# A minibinder for a bacterial zinc ribbon domain-containing protein

The site on this bacterial zinc ribbon domain-containing protein posed a mixed chemical problem. A helical face rich in alanine, glycine and valine offered shallow nonpolar surface, while arginines, lysines and serines lay around it. A binder had to cover the greasy portion without leaving its polar neighbors stripped of water and unpaired.

Target sequence: MRGRMLPCERCGRMVTIRSKGLCPACRAKELPPKERAAIRVKAKPKGKSLAVFFGAHVARLSMTRRSATGAYIPCPGVSNICHLYPKRKYKSVAEDNDNIIYLTADEHTRFDYLLDTMDFDRLLEEFGDTWLLVAKKMRDLAPRVEEAGKLKTRLLSWIEENKDYF

Starting binder sequence: SREEAIELIKEVVEENPEALAIFMIAALIIESGGKSRASRENEELLEEMLEENEDEFLREIIEFLEEGGMAEDVEEVFERAQ

Computed backbone of the complex, before any changes:
Amino acid sequence: MRGRMLPCERCGRMVTIRSKGLCPACRAKELPPKERAAIRVKAKPKGKSLAVFFGAHVARLSMTRRSATGAYIPCPGVSNICHLYPKRKYKSVAEDNDNIIYLTADEHTRFDYLLDTMDFDRLLEEFGDTWLLVAKKMRDLAPRVEEAGKLKTRLLSWIEENKDYF
Amino acid sequence: SREEAIELIKEVVEENPEALAIFMIAALIIESGGKSRASRENEELLEEMLEENEDEFLREIIEFLEEGGMAEDVEEVFERAQ
């Protein structure tokens, strides 16, 4: 099966991967030799970016292709990499590997909605044992979460009220 | 050749471990043929990873992988590194 390919805007070569409309080879040739060397040195990462963080998880998921619920994920992508404490508000754990679970795209959307509304009873109903696992992971992670918010308090209260399920 | 590309990937990953994930994302794009929402997401992800690395050598290697359709070869390297 032929993959999706787009033409390089400079050389016309059909490639699946382009940078600013150009295939990698043409992209590299457009930089002056001196500037290319400087860019390579300056761009060497000294820490992990969010893109690198997601990429590592997508790559890891690709080896099993299974959501935490056991569902099959035929085409792993960013939409399958689910933050437990949402990354926008909880930046202290946004790149914490313990703050990640793999879900199908549909499961991820549903999980985010229910967690945002703090409907933990519905999470248990719809996700079953997977929610219990997630709740424990979030409890264990809570001491490292620096941001203020009701999620930690509400979750810990819910876990205590429902400790017989654990 | 195919074997030469595989050995080059192994050498690059030894010097830059983050490159392994980059090559694996490229392999997913090659495997899917660009026909899914996930494939489009992976293309955007790959470009962001490459821009942050700004290593033109990685871009050249990815070109070889695409031309050779070497998704399975990269997956094998990734599996052995786990």

All structures and binding outcomes described here were computed, and none was measured.

The starting design, a helical minibinder of 82 residues, served as the first lead. Its Met24, Ile25, Leu28, Leu45, Met49 and Phe78 lay against the target's helical face, and its Glu31, Glu41, Asn42, Glu52 and Glu75 made polar contacts. Each step introduced replacements into the current lead and was compared with it.

## Step 1: L46V, E52D, N53G and E54P

Introduced together, L46V, E52D, N53G and E54P gave a severely compromised predicted affinity. Binder Glu52 had hydrogen-bonded to target Ser49, whereas the shorter aspartate found no steady partner, and the pose moved. The other positions had little or no target contact. Glycine and proline at the end of the binder's third helix may have disturbed its backbone. The starting design remained the lead.

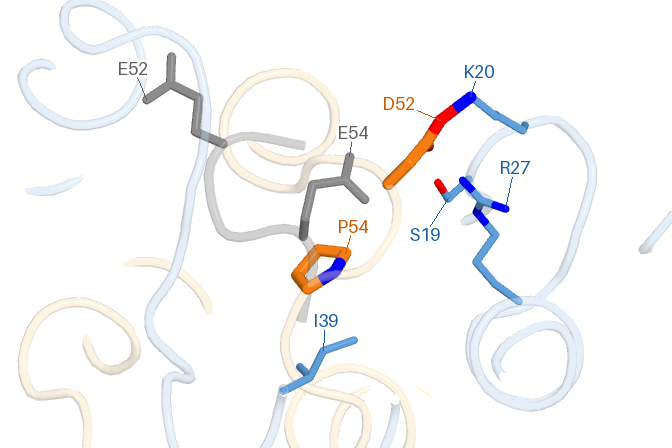
E52D and E54P with target Ser19, Lys20, Arg27 and Ile39; close-ups show old side chains in gray, new ones in orange and target residues in blue. Here and below, any dashes link polar atoms that lie close in one sampled model; the discussion ignores those that don't recur across predictions.

## Step 2: E41D and E56L

The sequence containing E41D and E56L was predicted to bind far more loosely and was dropped. Binder Glu41, in the third helix, had formed hydrogen bonds with target Ser79, including its backbone, while Glu56 had no steady contact. Aspartate may have been too short to reach, but the variant had no reliable pose in which to check this.

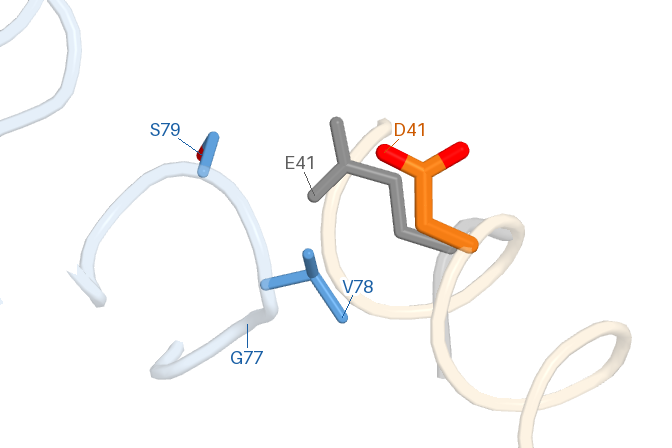
E41D with target Gly77, Val78 and Ser79.

## Step 3: E51D and E52D

The computed consequence of E51D and E52D was weakened binding. Binder Asp52 kept the hydrogen bond to target Ser49 but lost the accompanying packing, and binder Glu48 settled against target Ala51. Binder position 51 had no steady contact in either form. Aspartate favors helices less than glutamate does, so the pair may have loosened the third helix. Neither was kept.

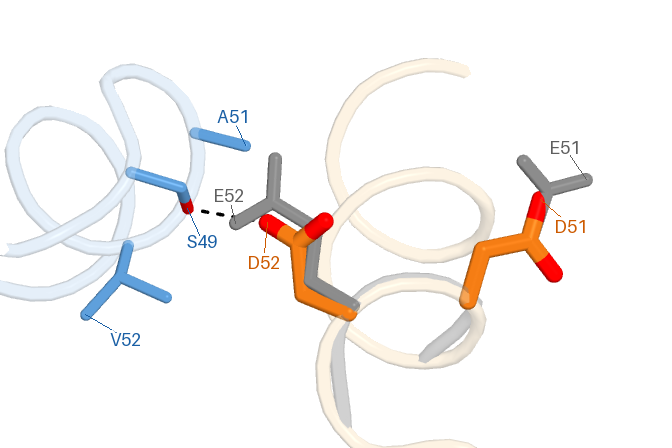
E51D and E52D with target Ser49, Ala51 and Val52.

## Step 4: I6A, K35R, E43R and E66R

In the model, I6A, K35R, E43R and E66R sharply lowered affinity, and the lead stood. None of these positions touched the target steadily, before or after, although binder Glu52 lost its packing against target Ser49. The contacts explained little. Two charge reversals may have reduced attraction to this basic target, or the small alanine may have supported the binder's fold less well.

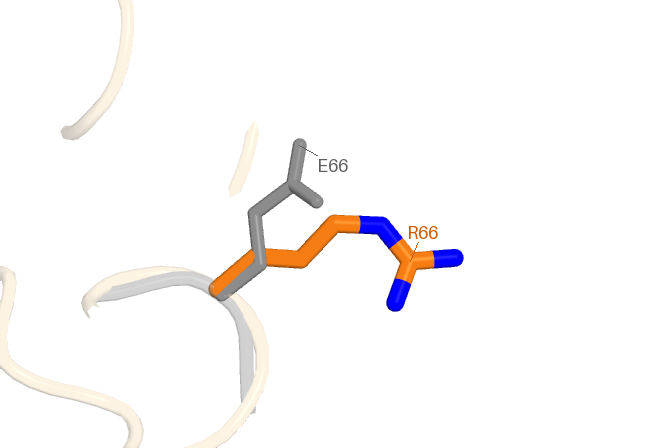
E66R, with no target residue near enough to be drawn.

## Step 5: I29L, E41K, L45V and E67D

The combination of I29L, E41K, L45V and E67D was a large loss for predicted binding and was discarded. No dependable pose emerged. Binder Leu45 had covered target Ala51, Phe54, Gly55 and Val78, a patch that the shorter, branched valine would probably fill less well. Lysine also displaced the glutamate that had bonded to target Ser79. Binder positions 29 and 67 had lacked steady contacts.

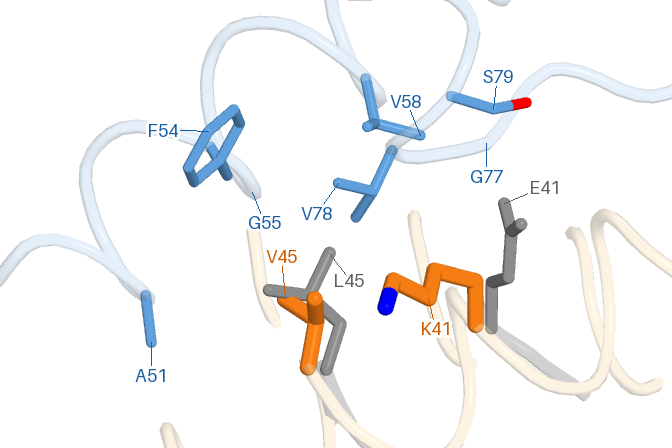
L45V and E41K with target Ala51, Phe54, Gly55, Val78 and Ser79.

## Step 6: E52D, N53Q, F57L and F78Y

Incorporating E52D, N53Q, F57L and F78Y boosted predicted affinity, and this variant became the current lead. In the binder's last helix, Tyr78 retained phenylalanine's packing on target Ala59, Arg60 and Met63 and added a hydrogen bond to the Arg60 backbone. A ring bearing a hydroxyl plausibly suited this border between nonpolar and polar surface.

The pose also shifted, bringing binder Asn16 against target Val41, binder Ile30 against target Ile17, and binder Arg59 near the like charge of target Arg27. The other three new side chains only grazed the target, so no single replacement could be credited. Asp52 gave up the bond to target Ser49, which was evidently dispensable here.

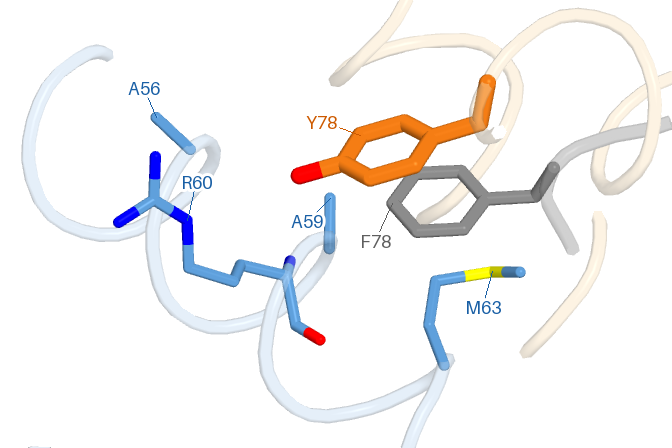
F78Y with target Ala56, Ala59, Arg60 and Met63.

## Step 7: E15P and E60I

Placed in the new lead, E15P and E60I compromised the modelled affinity and were not retained. Binder Glu15 had rested on target Val41, a contact that proline, a poor helix former, lost. Binder Glu60 had made a salt bridge with target Lys34, while isoleucine could only lean on target Arg40. The pose moved, and binder Gly33 lost a backbone hydrogen bond to target Arg4.

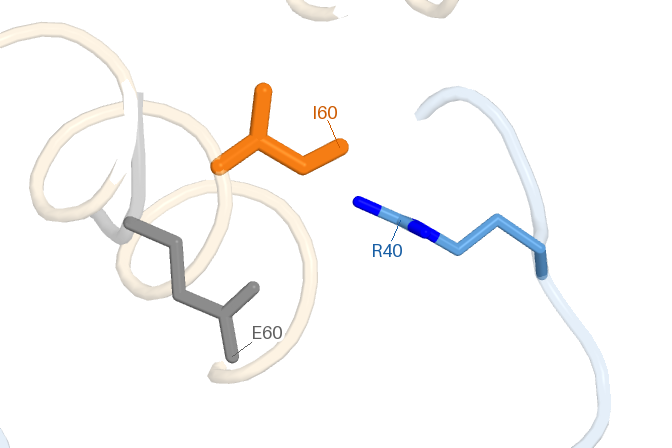
E60I with target Arg40.

## Step 8: I62V and E75F

The sequence containing I62V and E75F bound more tightly in the prediction and took over as the current lead. Neither new side chain did much directly: binder Val62 had no steady contact, and Phe75 merely brushed target Met63 and Arg65, where glutamate had packed on Met63.

The gain may have come from the altered pose. Binder Leu8 now met target Pro24 and binder Phe64 met target Ile17, both nonpolar pairings. Meanwhile, binder Asn16, Leu28 and Ile30 left target Val41, Pro76 and Ile17, respectively.

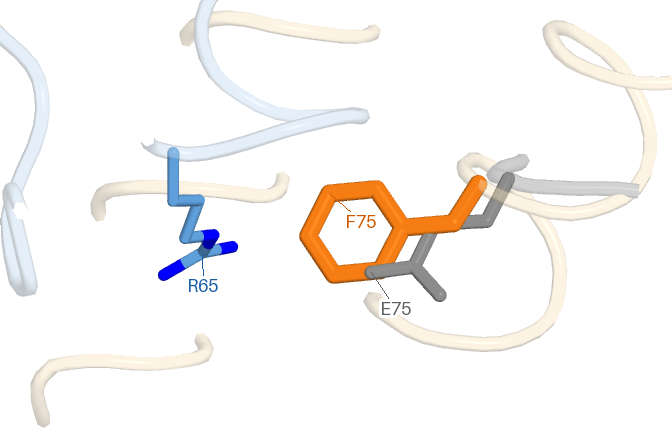
E75F with target Arg65.

## Step 9: I25L and E41A

The predicted consequence of I25L and E41A was weakened binding, so the lead was unchanged. In the binder's second helix, leucine covered target Gly55 and Val58 as isoleucine had. Binder Glu41 by now only skimmed target Gly77, Val78 and Ser79, and alanine skimmed Val78 alone. Such small differences left the cause unclear, though side-chain shape or the lost negative charge could have mattered.

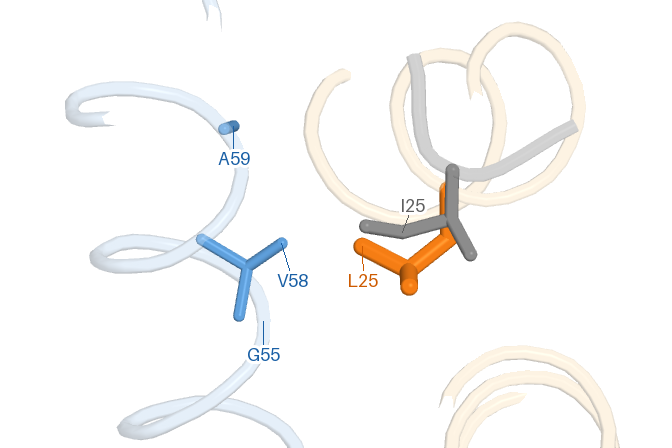
I25L with target Gly55, Val58 and Ala59.

## Step 10: M49I and D55L

M49I and D55L greatly lowered the computed affinity and were set aside. Binder Met49 had stretched across target Ala51, Val52 and Gly55, but isoleucine missed Gly55. Reaching a glycine, which has no side chain, may have required methionine's length. In the binder's loop, Leu55 lost aspartate's faint contact with target Leu31. The pose changed, and binder Leu8, Glu18 and Phe64 lost their packing, although Glu41 gained hydrogen bonds.

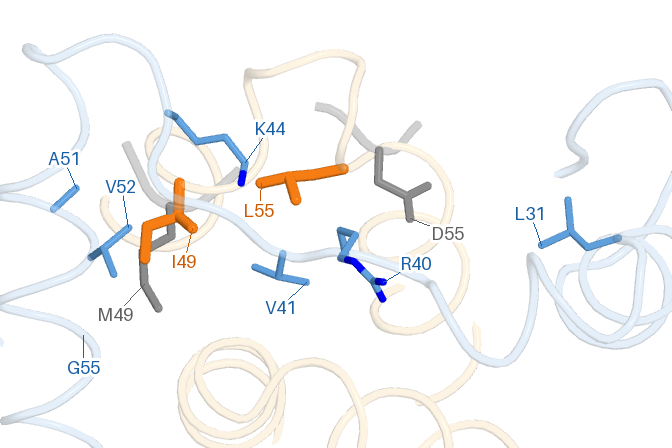
M49I and D55L with target Leu31, Ala51, Val52 and Gly55.

## Step 11: E31P and E51D

E31P with E51D was a loss for predicted binding, and the lead stayed. Proline removed the salt bridge between binder Glu31 and target Arg65 and may also have strained the second helix. Binder Asp51 again made no steady contact, but it had also been present in the weakened variant of step 3 and could have shared responsibility.

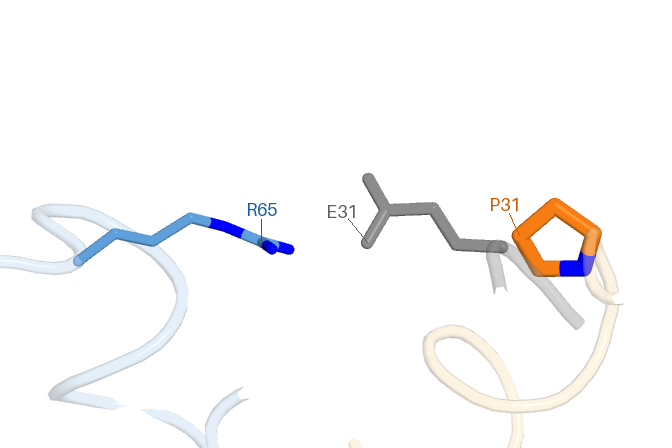
E31P with target Arg65.

## Step 12: V12I, E48R, L57F and I61M

Incorporating V12I, E48R, L57F and I61M left predicted affinity about the same, and the lead was kept. In the binder's fourth helix, Phe57 maintained leucine's packing on target Arg27 and reached target Leu31 too, while binder Asp52 formed a hydrogen bond with target Ser49. Binder position 48 still only grazed target Ala51, and positions 12 and 61 had no steady partners. The added contacts brought no clear net benefit.

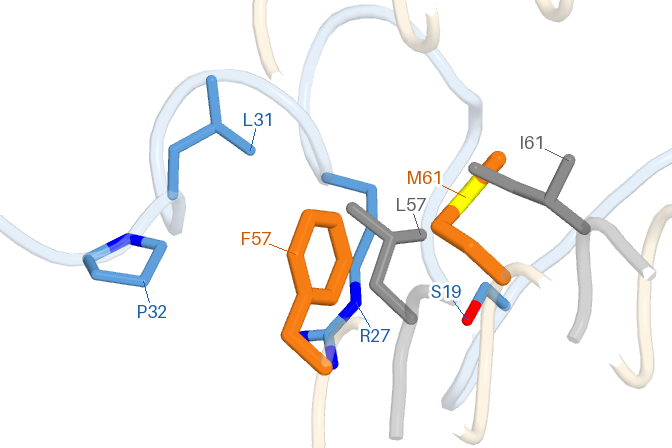
L57F and I61M with target Ser19, Arg27, Leu31 and Pro32.

## Step 13: R2N, I25L, L57F and F75L

Together, R2N, I25L, L57F and F75L gave a badly compromised predicted affinity and were abandoned. The variant could not be placed confidently. In the lead, binder Arg2 had no steady contact, Phe75 had only slight ones, and Ile25 sat on target Gly55 and Val58. L57F had been tolerated in step 12, whereas I25L had accompanied a decline in step 9, making it a suspect without isolating it.

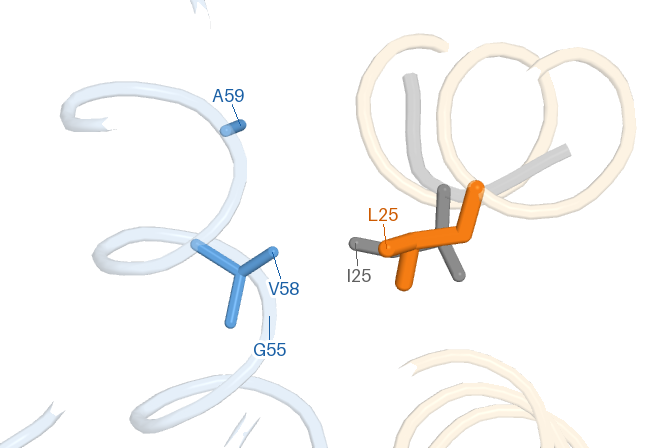
I25L with target Gly55, Val58 and Ala59.

## Step 14: L28E and E56R

The sequence containing L28E and E56R was modelled as binding much more loosely and was not pursued. Binder Leu28 had packed on target Ser62. Glutamate hydrogen-bonded to that serine and paired with target Arg65, but binder Glu31 lost its own bridge to Arg65, so one ion pair merely replaced another. Binder Arg56 lost glutamate's light contacts with target Lys20 and Arg27, possibly through repulsion. The pose shifted, and binder Leu8 left target Pro24.

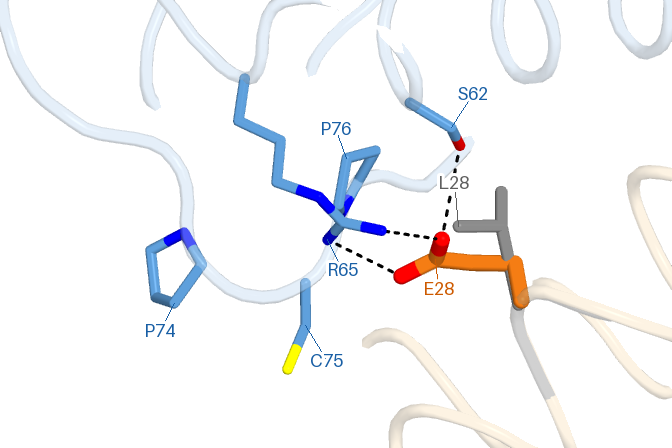
L28E with target Ser62, Arg65 and Pro76.

## Step 15: L28M and N42I

The computed consequence of L28M and N42I was greatly weakened binding, with no trustworthy pose, and both were dropped. Binder Asn42, in the third helix, had hydrogen-bonded to the backbone of target Pro76, which an isoleucine side chain cannot do. Methionine kept binder position 28 nonpolar but may have fitted target Ser62 less well than leucine.

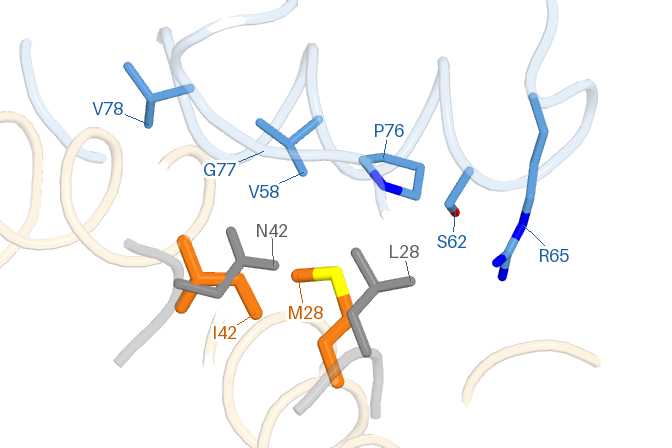
L28M and N42I with target Ser62, Arg65 and Pro76.

## Step 16: A38F, Q53E, D55I and E56D

A38F, Q53E, D55I and E56D lowered predicted affinity steeply, leaving the lead in place. Binder Ala38 had nestled against target Cys75, and the other three positions had touched the target lightly. None of the new residues held a steady contact. Phenylalanine may have been too bulky for that close approach. In the shifted pose, binder Leu8 and Phe64 lost their partners and Ile25 left target Gly55, despite gains at Glu41 and Leu45.

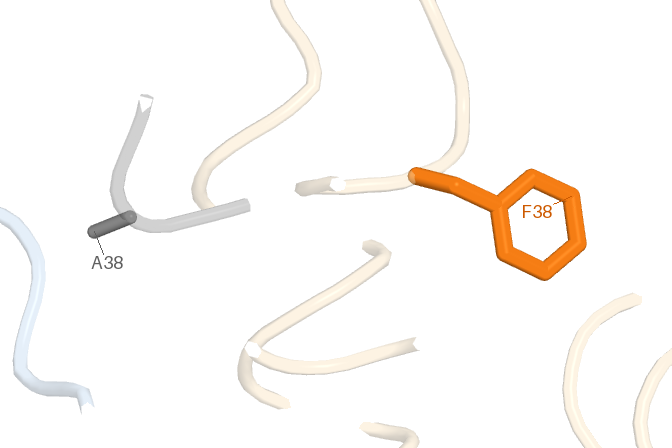
A38F, with no target residue within drawing distance.

## Step 17: E4R, L45R, E54D and F75Y

The set of E4R, L45R, E54D and F75Y was a major loss for computed binding and was not adopted. No convincing pose was found. Binder Leu45 had packed on target Ala51 and Val78, where arginine would have brought a charge onto nonpolar surface. Binder Glu4 had grazed target Arg13, so its reversal risked repulsion. Binder positions 54 and 75 had made only marginal contacts.

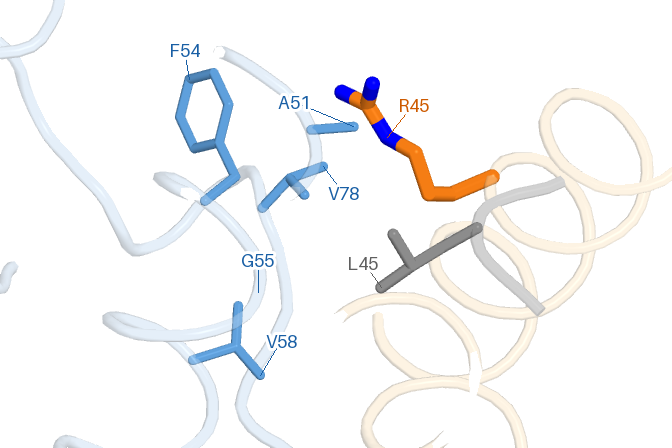
L45R with target Ala51, Phe54, Gly55, Val58 and Val78.

## Step 18: L28Q and E48R

Incorporating L28Q and E48R reduced predicted affinity, and neither was carried forward. Binder Gln28 exchanged leucine's packing for hydrogen bonds to target Ser62 and Arg65. Binder Arg48 still only brushed target Ala51, and Asp52 bonded to target Ser49. Because E48R had been tolerated in step 12, glutamine was the likelier cause. Its hydrogen bonds may not have repaid the cost of shedding water.

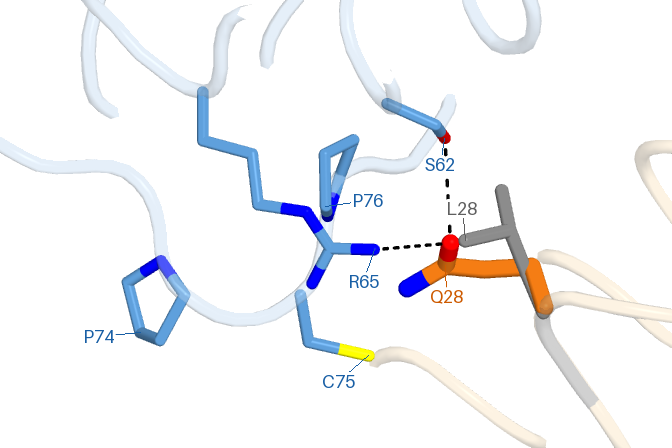
L28Q with target Ser62, Arg65 and Pro76.

## The final design

The best design was the lead from step 8, carrying E52D, N53Q, F57L, I62V, E75F and F78Y. It was predicted to bind far better than the starting design, with a confidently modelled interface.

Final binder sequence: SREEAIELIKEVVEENPEALAIFMIAALIIESGGKSRASRENEELLEEMLEDQEDELLREIVEFLEEGGMAEDVFEVYERAQ

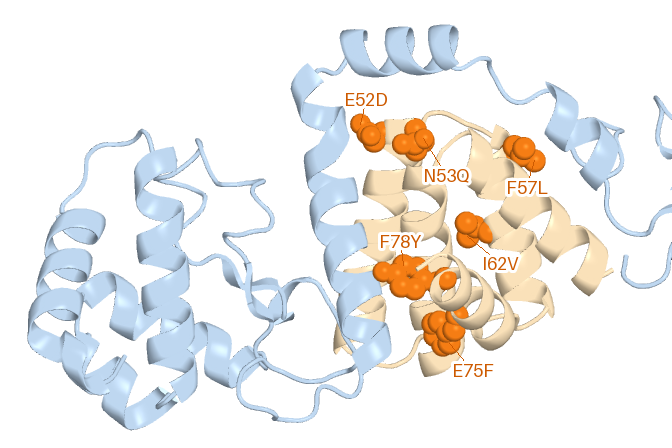
The whole final complex, with the target in pale blue, the binder in pale orange and side chains that differ from the start as orange spheres.

## What this target wanted from a binder

The predictions favored closely fitted nonpolar side chains over the target's helical face. Binder Ile25 covered target Gly55 and Val58, binder Leu45 covered target Ala51 and Val78, and the long binder Met49 spanned target Ala51, Val52 and Gly55. Binder Met24 and Tyr78 shared target Ala59, with the tyrosine also reaching Met63. Leucine was favored at binder position 28, even opposite the polar target Ser62, as was a small residue at position 38 beside target Cys75. Binder Leu8, Leu57 and Phe64 extended the interface to target Pro24, Arg27 and Ile17.

The favored polar contacts were an acid at binder position 31 for target Arg65, an amide at position 42 for the backbone of target Pro76, and glutamate at position 60, which ended up bonded to target Ser19.

The predictions argued against polar residues at binder position 28, shortening or charging position 45, bulk at position 38, prolines in or beside helices, and most exchanges of acids for bases. Even conservative changes at positions 25 and 49 accompanied losses. Since replacements always came in groups, these preferences remained inferences.